Substitutions in a minibinder against a HalOD1 output domain

The target was a HalOD1 output domain-containing protein.

Target sequence: MCTQSHAAGDETGYDPTTGTYHATFEPTAPDDSVVVAIVTAVATATNRSVTALEPLYWTVDAESLAVLLASSPTDPIEVAFTYEDCRVTVSSHGTVVVDPSE

Starting binder sequence: SLRERAERIVERAEETIERAKEVVKELEEGEDDMPIKLSILHVRIKRLLRGIRELEEAIENGRPELREDVEELKEKKKELEEAHEEPTEKWKNQ

Predicted structure:
């Protein structure tokens, strides 16, 4: 993403201050981009290929997650869960934070 | 109106089916990022189910003419579920 967020582009970025990995997605996108954002961020955080990770739907109801995150235009909502031994936090502002400290 | 809402729900469900079929085709053609595509297809199938349930509520609320649409959508959902199952089994057996 852009430089004012200190990360270039829309790729997963590492924040050394917190030891976490960050990605963005569009919460209202019809393509369910939250799935892509979560899985690719976890793959990066664990230094694994996306093909080595379990499908996300084995861990969380991603359709319901996408609906919930798209429903709150004014107050932020965060949902947190463990996926592939990472703590994942997803927000209605279109952020994914992955903490691989496991 | 209620009729216009039901028509939009059916239209959205059919669009979801078409987008799900695109993912099925991608799964058949390549296996890069297969876990991501399996998850996306699963999401689209669940979205279709949500649309079907909305139409079922409309039937209970006085729109019985929607029954044929619902049955057709359910048949297409079953086809997508079968198409999701085969690549899932392949992934599990890697």
């Amino acid at each position: 993403m852009c430089t004012q967020s200190h990360a270039a582009g829309d790729e997963t970025g590492y924040d050394p201050t917190t030891g976490t990995y960050h990605a963005t997605f569009e919460p209202t996108a019809p393509d369910d981009s939250v799935v892509v954002a979560i899985v690719t961020a976890v793959a990066t955080a664990t230094n694994r290929s996306v093909t080595a990770l379990e499908p996300l739907y084995w861990t969380v109801d991603a359709e319901s997650l996408a609906v919930l995150l798209a429903s709150s235009p004014t107050d932020p909502i965060e949902v947190a869960f463990t996926y592939e031994d990472c703590r994942v936090t997803v927000s209605s502002h279109g952020t994914v934070v992955v903490d691989p400290s496991e | 109106s209620l009729r216009e809402r039901a028509e939009r729900i059916v239209e959205r469900a059919e669009e979801t089916i078409e987008r799900a079929k695109e993912v099925v085709k991608e799964l058949e053609e390549g296996e890069d990022d297969m876990p991501i595509k399996l998850s996306i297809l699963h999401v689209r199938i669940k979205r279709l189910l949500r649309g079907i349930r909305e139409l079922e509520e409309a039937i209970e609320n006085g729109r019985p003419e929607l029954r044929e649409d619902v049955e057709e959508l359910k048949e297409k959902k079953k086809e997508l579920e079968e198409a999701h199952e085969e690549p899932t089994e392949k992934w599990k057996n890697q």

All structures and binding outcomes described here come from computation, and none was measured.

With P35I/H84I, the prediction was that the binder may well bind far less avidly than the starting sequence. P35, in the binder's second helix, had rested against the target's T51 and P55, and H84, in its third helix, against the target's Y57. The variant could not be placed on the target with confidence. Replacing two contacting rings with branched side chains may have spoiled the fit, but their effects could not be separated.

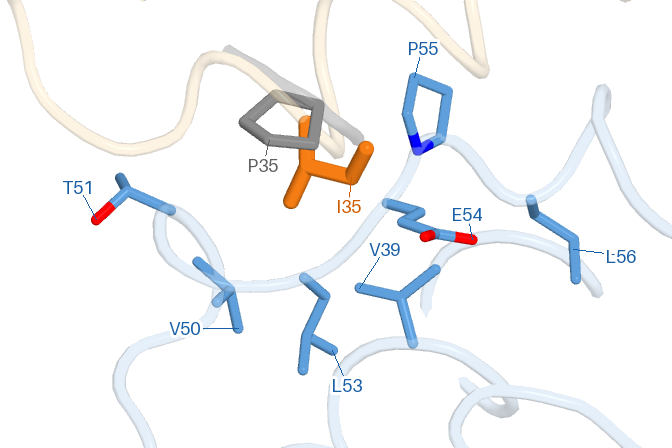
P35I near the target's V50, T51 and P55, with the old side chain in gray, the new one in orange and target residues in blue. The close-ups each come from a single predicted structure, whose polar contacts are dashed; the text goes by what most predictions agree on, which may be fewer bonds.

D33S/K46D left the predicted hold on the target looser than that of the parent sequence, the best design so far. Loop position 33 only grazed the target with either residue. K46, in the second helix, had formed a salt bridge with the target's D61, and aspartate put a like charge there instead. That repulsion was the likelier cause, and a new salt bridge from the binder's R47 to the target's E63 evidently did not make up for it.

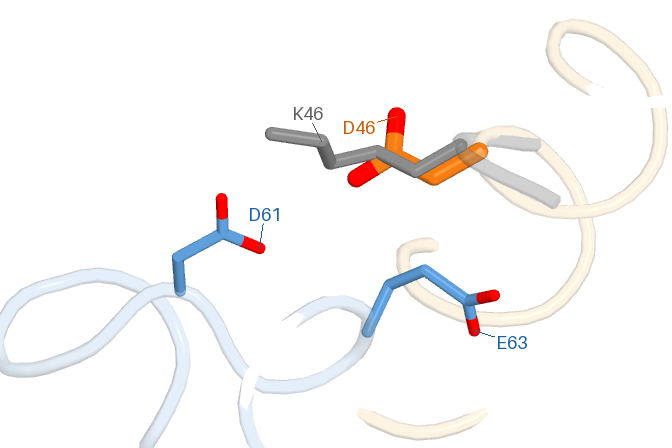
K46D beside the target's D61 and E63.

The model estimated that K78N did not appreciably change binding. Neither lysine nor asparagine at this third-helix position kept a steady contact with the target, so the interface had little to gain or lose. The parent sequence was retained.

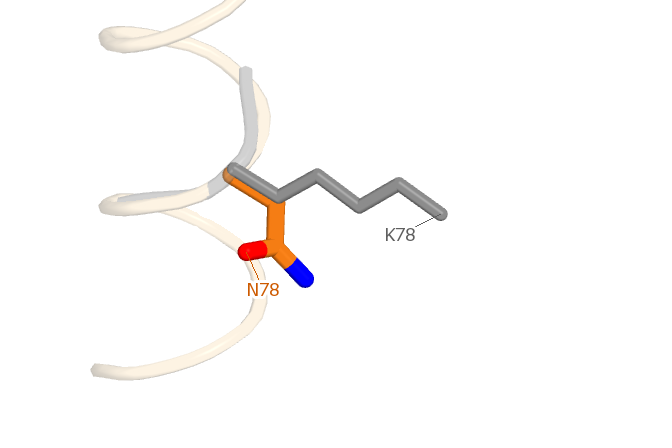
K78N, with no target residue near enough to be drawn.

Judged against the parent sequence, E31M/I40P greatly diminished predicted binding. The binder's loop residue E31 had only brushed the target's T51, whereas its I40 had packed against the target's V35. No reliable binding arrangement emerged for the variant. Proline lacks the amide hydrogen needed for helical hydrogen bonding, so distortion of the second helix was a plausible explanation.

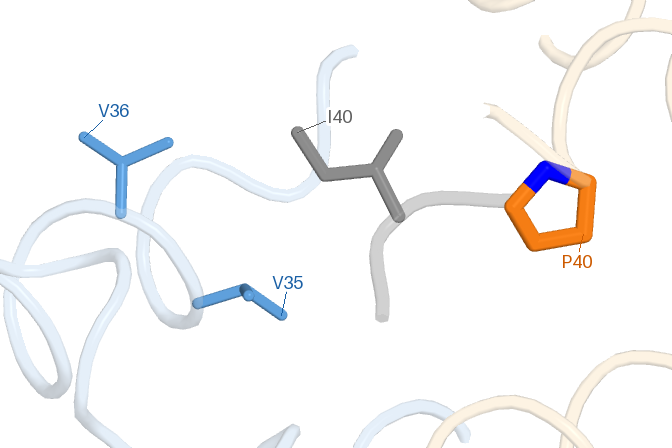
I40P near the target's V35 and V36, with the variant laid onto the earlier design's pose.

For R44Y/T88L, the computed result was improved binding. R44, in the second helix, had scarcely reached the target's D31 and D32, while tyrosine lay against that D32 and hydrogen-bonded to it. In the third helix, leucine at 88 lightly touched the target's Y57 and W58, bringing a nonpolar side chain near two aromatic rings. The binder's P35 lost its packing against the target's P55. Either substitution could have supplied the gain, and both were carried forward.

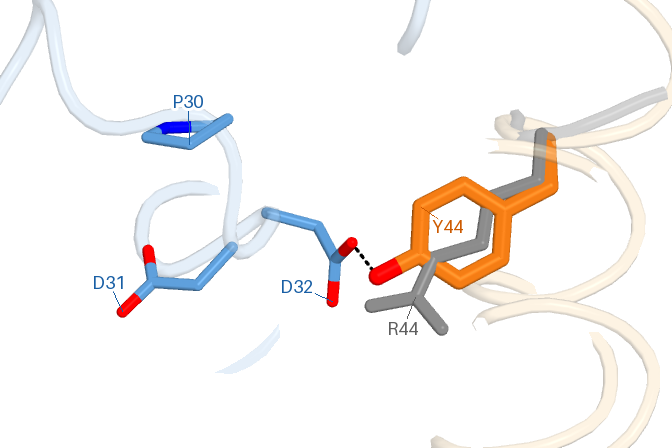
R44Y beside the target's P30, D31 and D32.

With T16V/V43I, the model suggested more avid binding than with the new parent sequence. Position 16, in the first helix, had no steady target contact before or after. Isoleucine at 43 kept valine's packing against the target's A62 and E63 and also reached its D32. Elsewhere, the binder's P35, I36 and R47 gained contacts with the target's V50, V36 and E63, respectively. The extra carbon may have seated the second helix better, although an indirect effect of T16V could not be excluded. Both substitutions were kept.

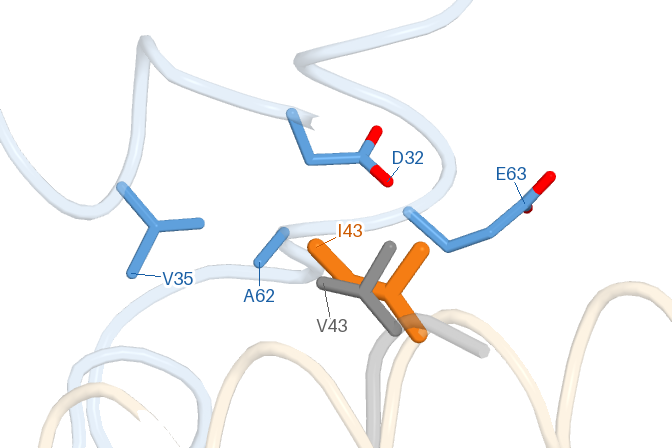
V43I among the target's D32, V35, A62 and E63.

R19A/I40M left the modelled hold much looser. R19, in the first helix, had bridged to the target's D31 in the starting design, but by now only grazed the target's P30, and alanine lost even that. Methionine at 40 packed against the target's D32 in place of V35. A long, flexible side chain may have fitted poorly here, though the loss of arginine could also have mattered.

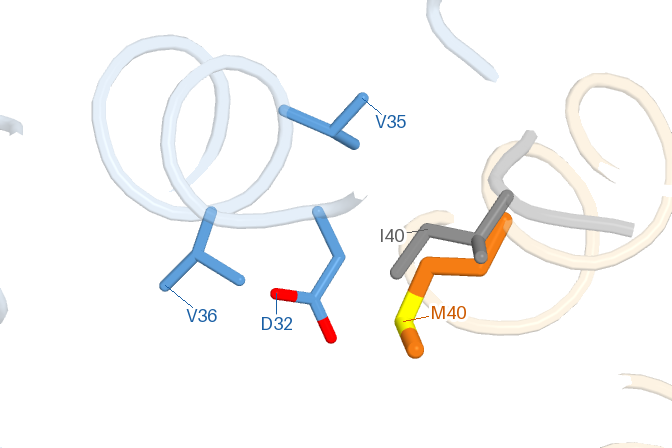
I40M near the target's D32, V35 and V36.

The model estimated that I36L/R50A sharply diminished binding. I36, in the second helix, had packed against the target's V36, V39 and V50, and leucine exchanged the last of these for the target's V35. Alanine at binder position 50 removed a salt bridge to the target's E63. The binder's I43 picked up the target's V35, but its P35, I40 and Q94 each lost a contact. Altered hydrophobic shape and lost charge pairing were both credible causes.

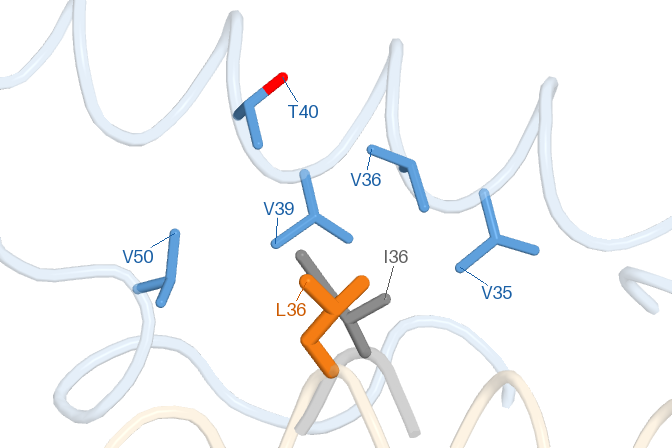
I36L among the target's V35, V36, V39, T40 and V50.

Relative to the parent sequence, D32K/L88F conferred much weaker predicted binding. The binder's loop position 32 stayed at the fringe, near the target's T51. Phenylalanine at 88 packed against the target's W58, which leucine had only brushed, and the binder's P35 shifted from the target's V50 to P55. Meanwhile, the binder's I36 lost the target's V36, and its W91 lost the target's L53. The larger ring may have gained one contact by displacing others, though the charge reversal was not tested alone.

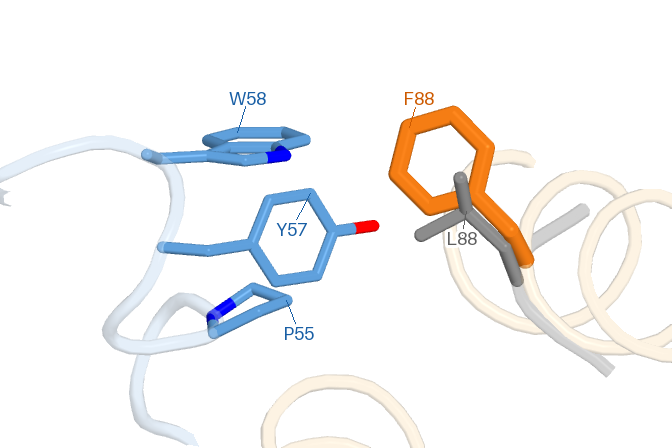
L88F beside the target's P55, Y57 and W58.

The computed outcome for S39T was a large improvement in binding. S39, in the second helix, had hydrogen-bonded to the backbone of the target's L56. Threonine kept that bond, added another to the backbone of the target's Y57, and packed against the target's V35, L56 and Y57. Its methyl group probably filled a small nonpolar space while steadying the hydroxyl against the backbone. The gain belonged to this substitution alone, and the variant became the parent sequence.

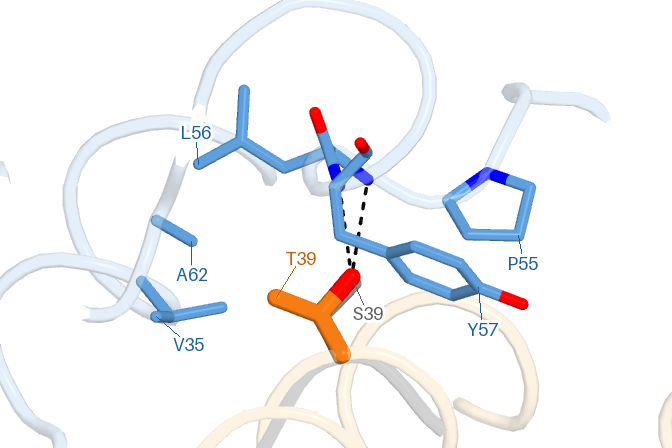
S39T among the target's V35, P55, L56, Y57 and A62.

With P35A/L88E, the binder was expected to bind far less avidly. In the parent sequence, P35 now packed against the target's V50, T51 and L53, and L88 against the target's W58. Alanine merely skimmed the surface beneath it, while glutamate hydrogen-bonded to the target's Y57 and W58. Both positions thus gave up nonpolar packing, which the new polar contacts apparently could not replace.

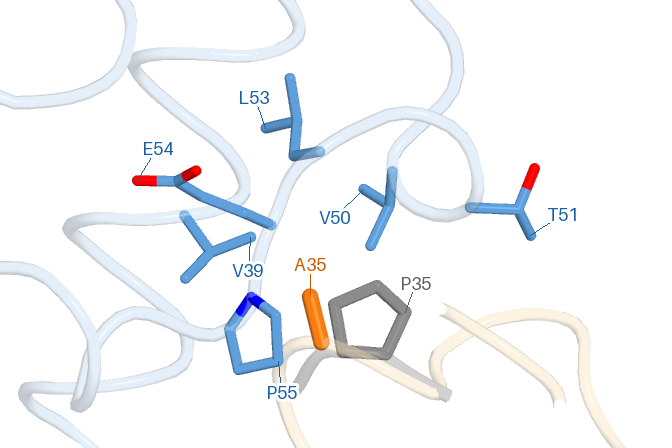
P35A near the target's V50, T51, L53 and P55.

I36Y/I40K loosened the predicted hold severely. The two isoleucines had together covered the target's D32 and its valines V35, V36, V39 and V50, and the variant yielded no dependable model of the complex. A bulky ring and a charged side chain probably suited this largely hydrophobic patch poorly, although either might have been enough.

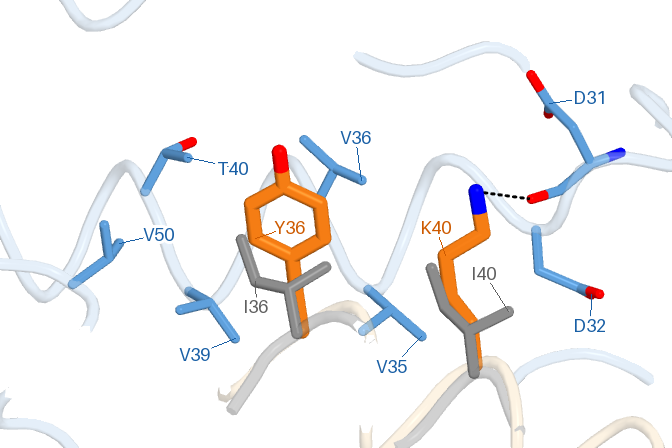
I36Y/I40K near the target's D32, V35, V36, V39 and V50.

By the model's estimate, D32S/R47A diminished binding. The binder's position 32 again made only glancing contact. R47, in the second helix, had both packed against the target's E63 and formed a salt bridge with it, whereas alanine hardly reached it. Losing that pairing was the more direct explanation, though it was not isolated from the loop substitution.

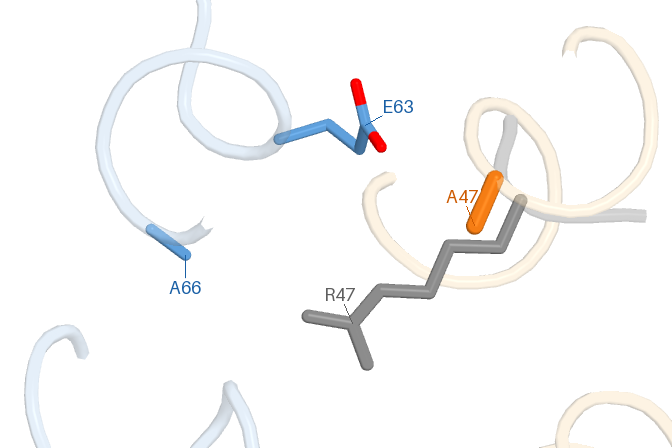
R47A near the target's E63 and A66.

Judged against the parent sequence, P35H/L88N greatly reduced predicted binding. Histidine at 35 packed against the target's V39, V50, L53 and P55 and hydrogen-bonded to the backbone of that V50. Asparagine at 88 traded leucine's packing for hydrogen bonds to the target's Y57 and W58. However, the binder's I36 and R47 each lost a packing contact, and its W91 lost a hydrogen bond to the backbone of the target's T51. The new contacts may have come at the expense of the overall fit.

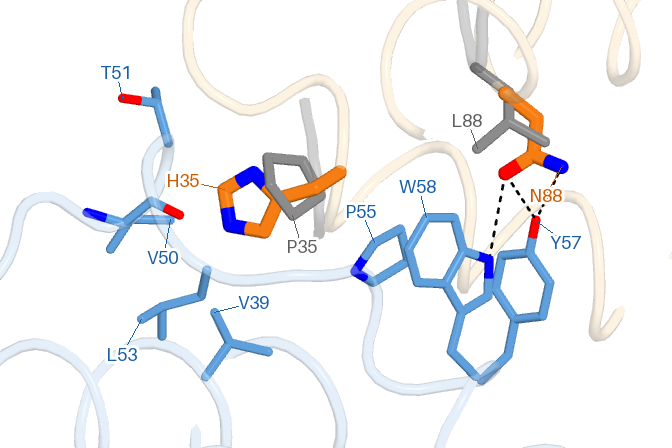
P35H/L88N with the target's V50, L53, P55, Y57 and W58.

For L88N alone, the computed result was much poorer binding. Asparagine hydrogen-bonded to the target's Y57 and W58 and still packed against W58, and the binder's P35 gained the target's P55, so the contacts did not readily explain the loss. Shedding water from the amide may have cost more than its bonds returned, and asparagine also favors helices less than leucine does. This result meant that the preceding loss need not have come from P35H.

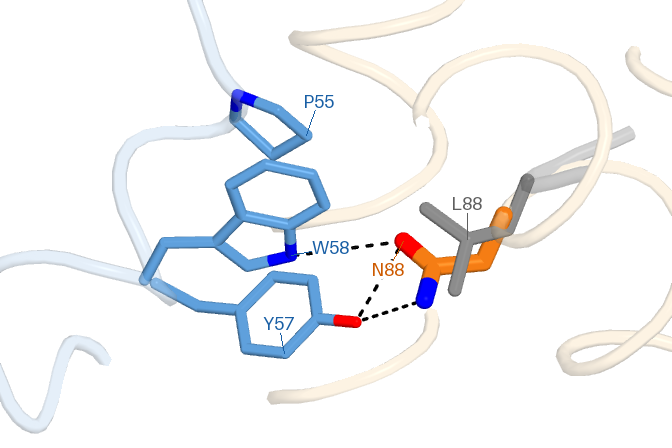
L88N beside the target's P55, Y57 and W58.

With T39S/W91Y, the model pointed to far less avid binding. Serine at 39 retained only the hydrogen bond to the backbone of the target's L56. W91, in the third helix, had spread across the target's L53, E54, P55 and W58 and bonded to the backbone of its T51. Tyrosine packed only against the target's P55 and W58 and bonded to the L53 backbone instead, while the binder's H84 gained a hydrogen bond to the target's Y57. Undoing S39T could by itself have explained a large loss, leaving the cost of the smaller ring uncertain.

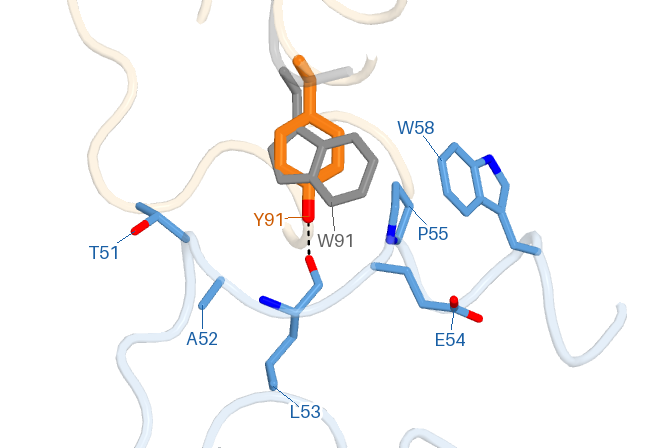
W91Y near the target's T51, L53, E54, P55 and W58.

I40T left the predicted hold about as it was. Isoleucine had packed against the target's D32 and V35, and threonine lost the valine contact but added a hydrogen bond to the aspartate. The exchange seemed roughly even, suggesting that a compact, branched side chain here could be either polar or nonpolar. The parent sequence kept I40.

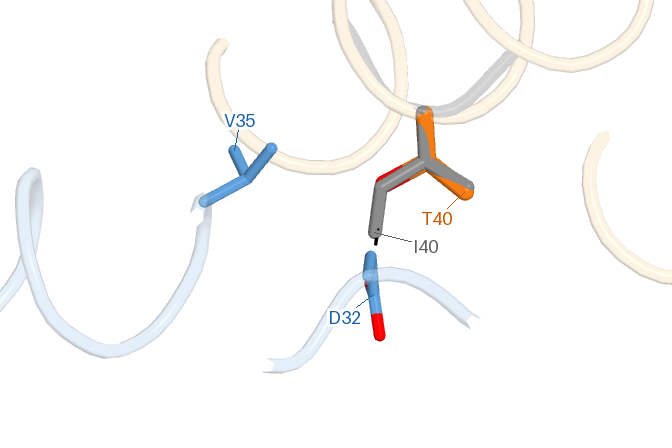
I40T beside the target's D32 and V35.

The model estimated that K46R made little difference to binding. Arginine still packed against the target's E63 but lacked lysine's salt bridge to the target's D61. Taken with the earlier aspartate variant, this suggested that keeping a positive charge, or simply avoiding a negative one, mattered more than that particular bridge. K46 was retained.

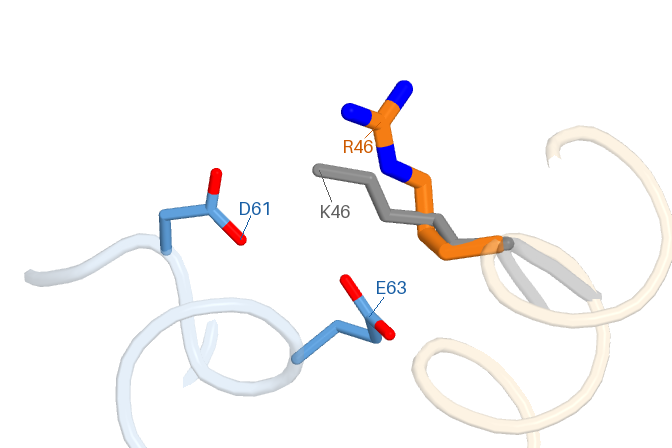
K46R beside the target's D61 and E63.

The best design carried T16V/S39T/V43I/R44Y/T88L. It was predicted to bind far better than the starting sequence, with a confidently modelled interface.

Final binder sequence: SLRERAERIVERAEEVIERAKEVVKELEEGEDDMPIKLTILHIYIKRLLRGIRELEEAIENGRPELREDVEELKEKKKELEEAHEEPLEKWKNQ

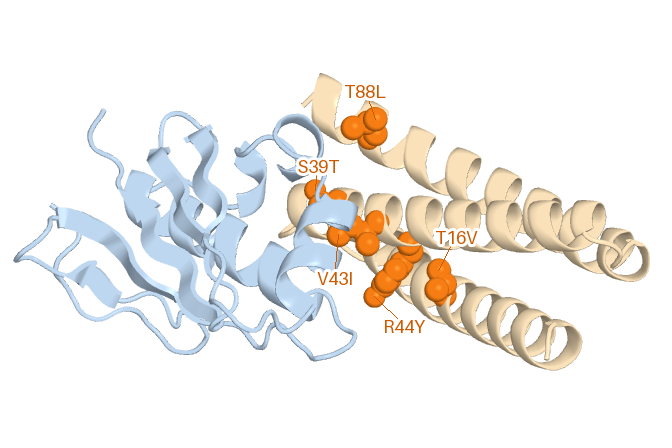
The final complex, with the target in pale blue, the binder in pale orange and side chains that differ from the start as orange spheres.

The predictions favored a closely fitted second helix, above all with threonine at binder position 39, where it could both hydrogen-bond to the backbone of the target's L56 and Y57 and pack against nearby side chains. Around it, the binder's P35 and I36 covered the target's hydrophobic patch around V39 and V50, position 40 accepted isoleucine or threonine, and I43 lay against the target's A62 and E63. Positive side chains at binder positions 46, 47 and 50 complemented the target's acidic D61 and E63. Y44 arrived with a predicted gain but was not among the final contacts, so its role remained uncertain.

On the third helix, the predictions favored leucine at 88 against the target's W58, with the binder's H84 on the target's Y57 and its broad W91 spanning the target's L53 to P55 and W58. The clearest substitution to avoid was asparagine at 88, despite its added hydrogen bonds. Evidence from paired substitutions also argued against glutamate or phenylalanine there, replacing the binder's P35 or I36, putting proline or a long side chain at 40, placing an acid at 46, and removing the arginines facing the target's E63.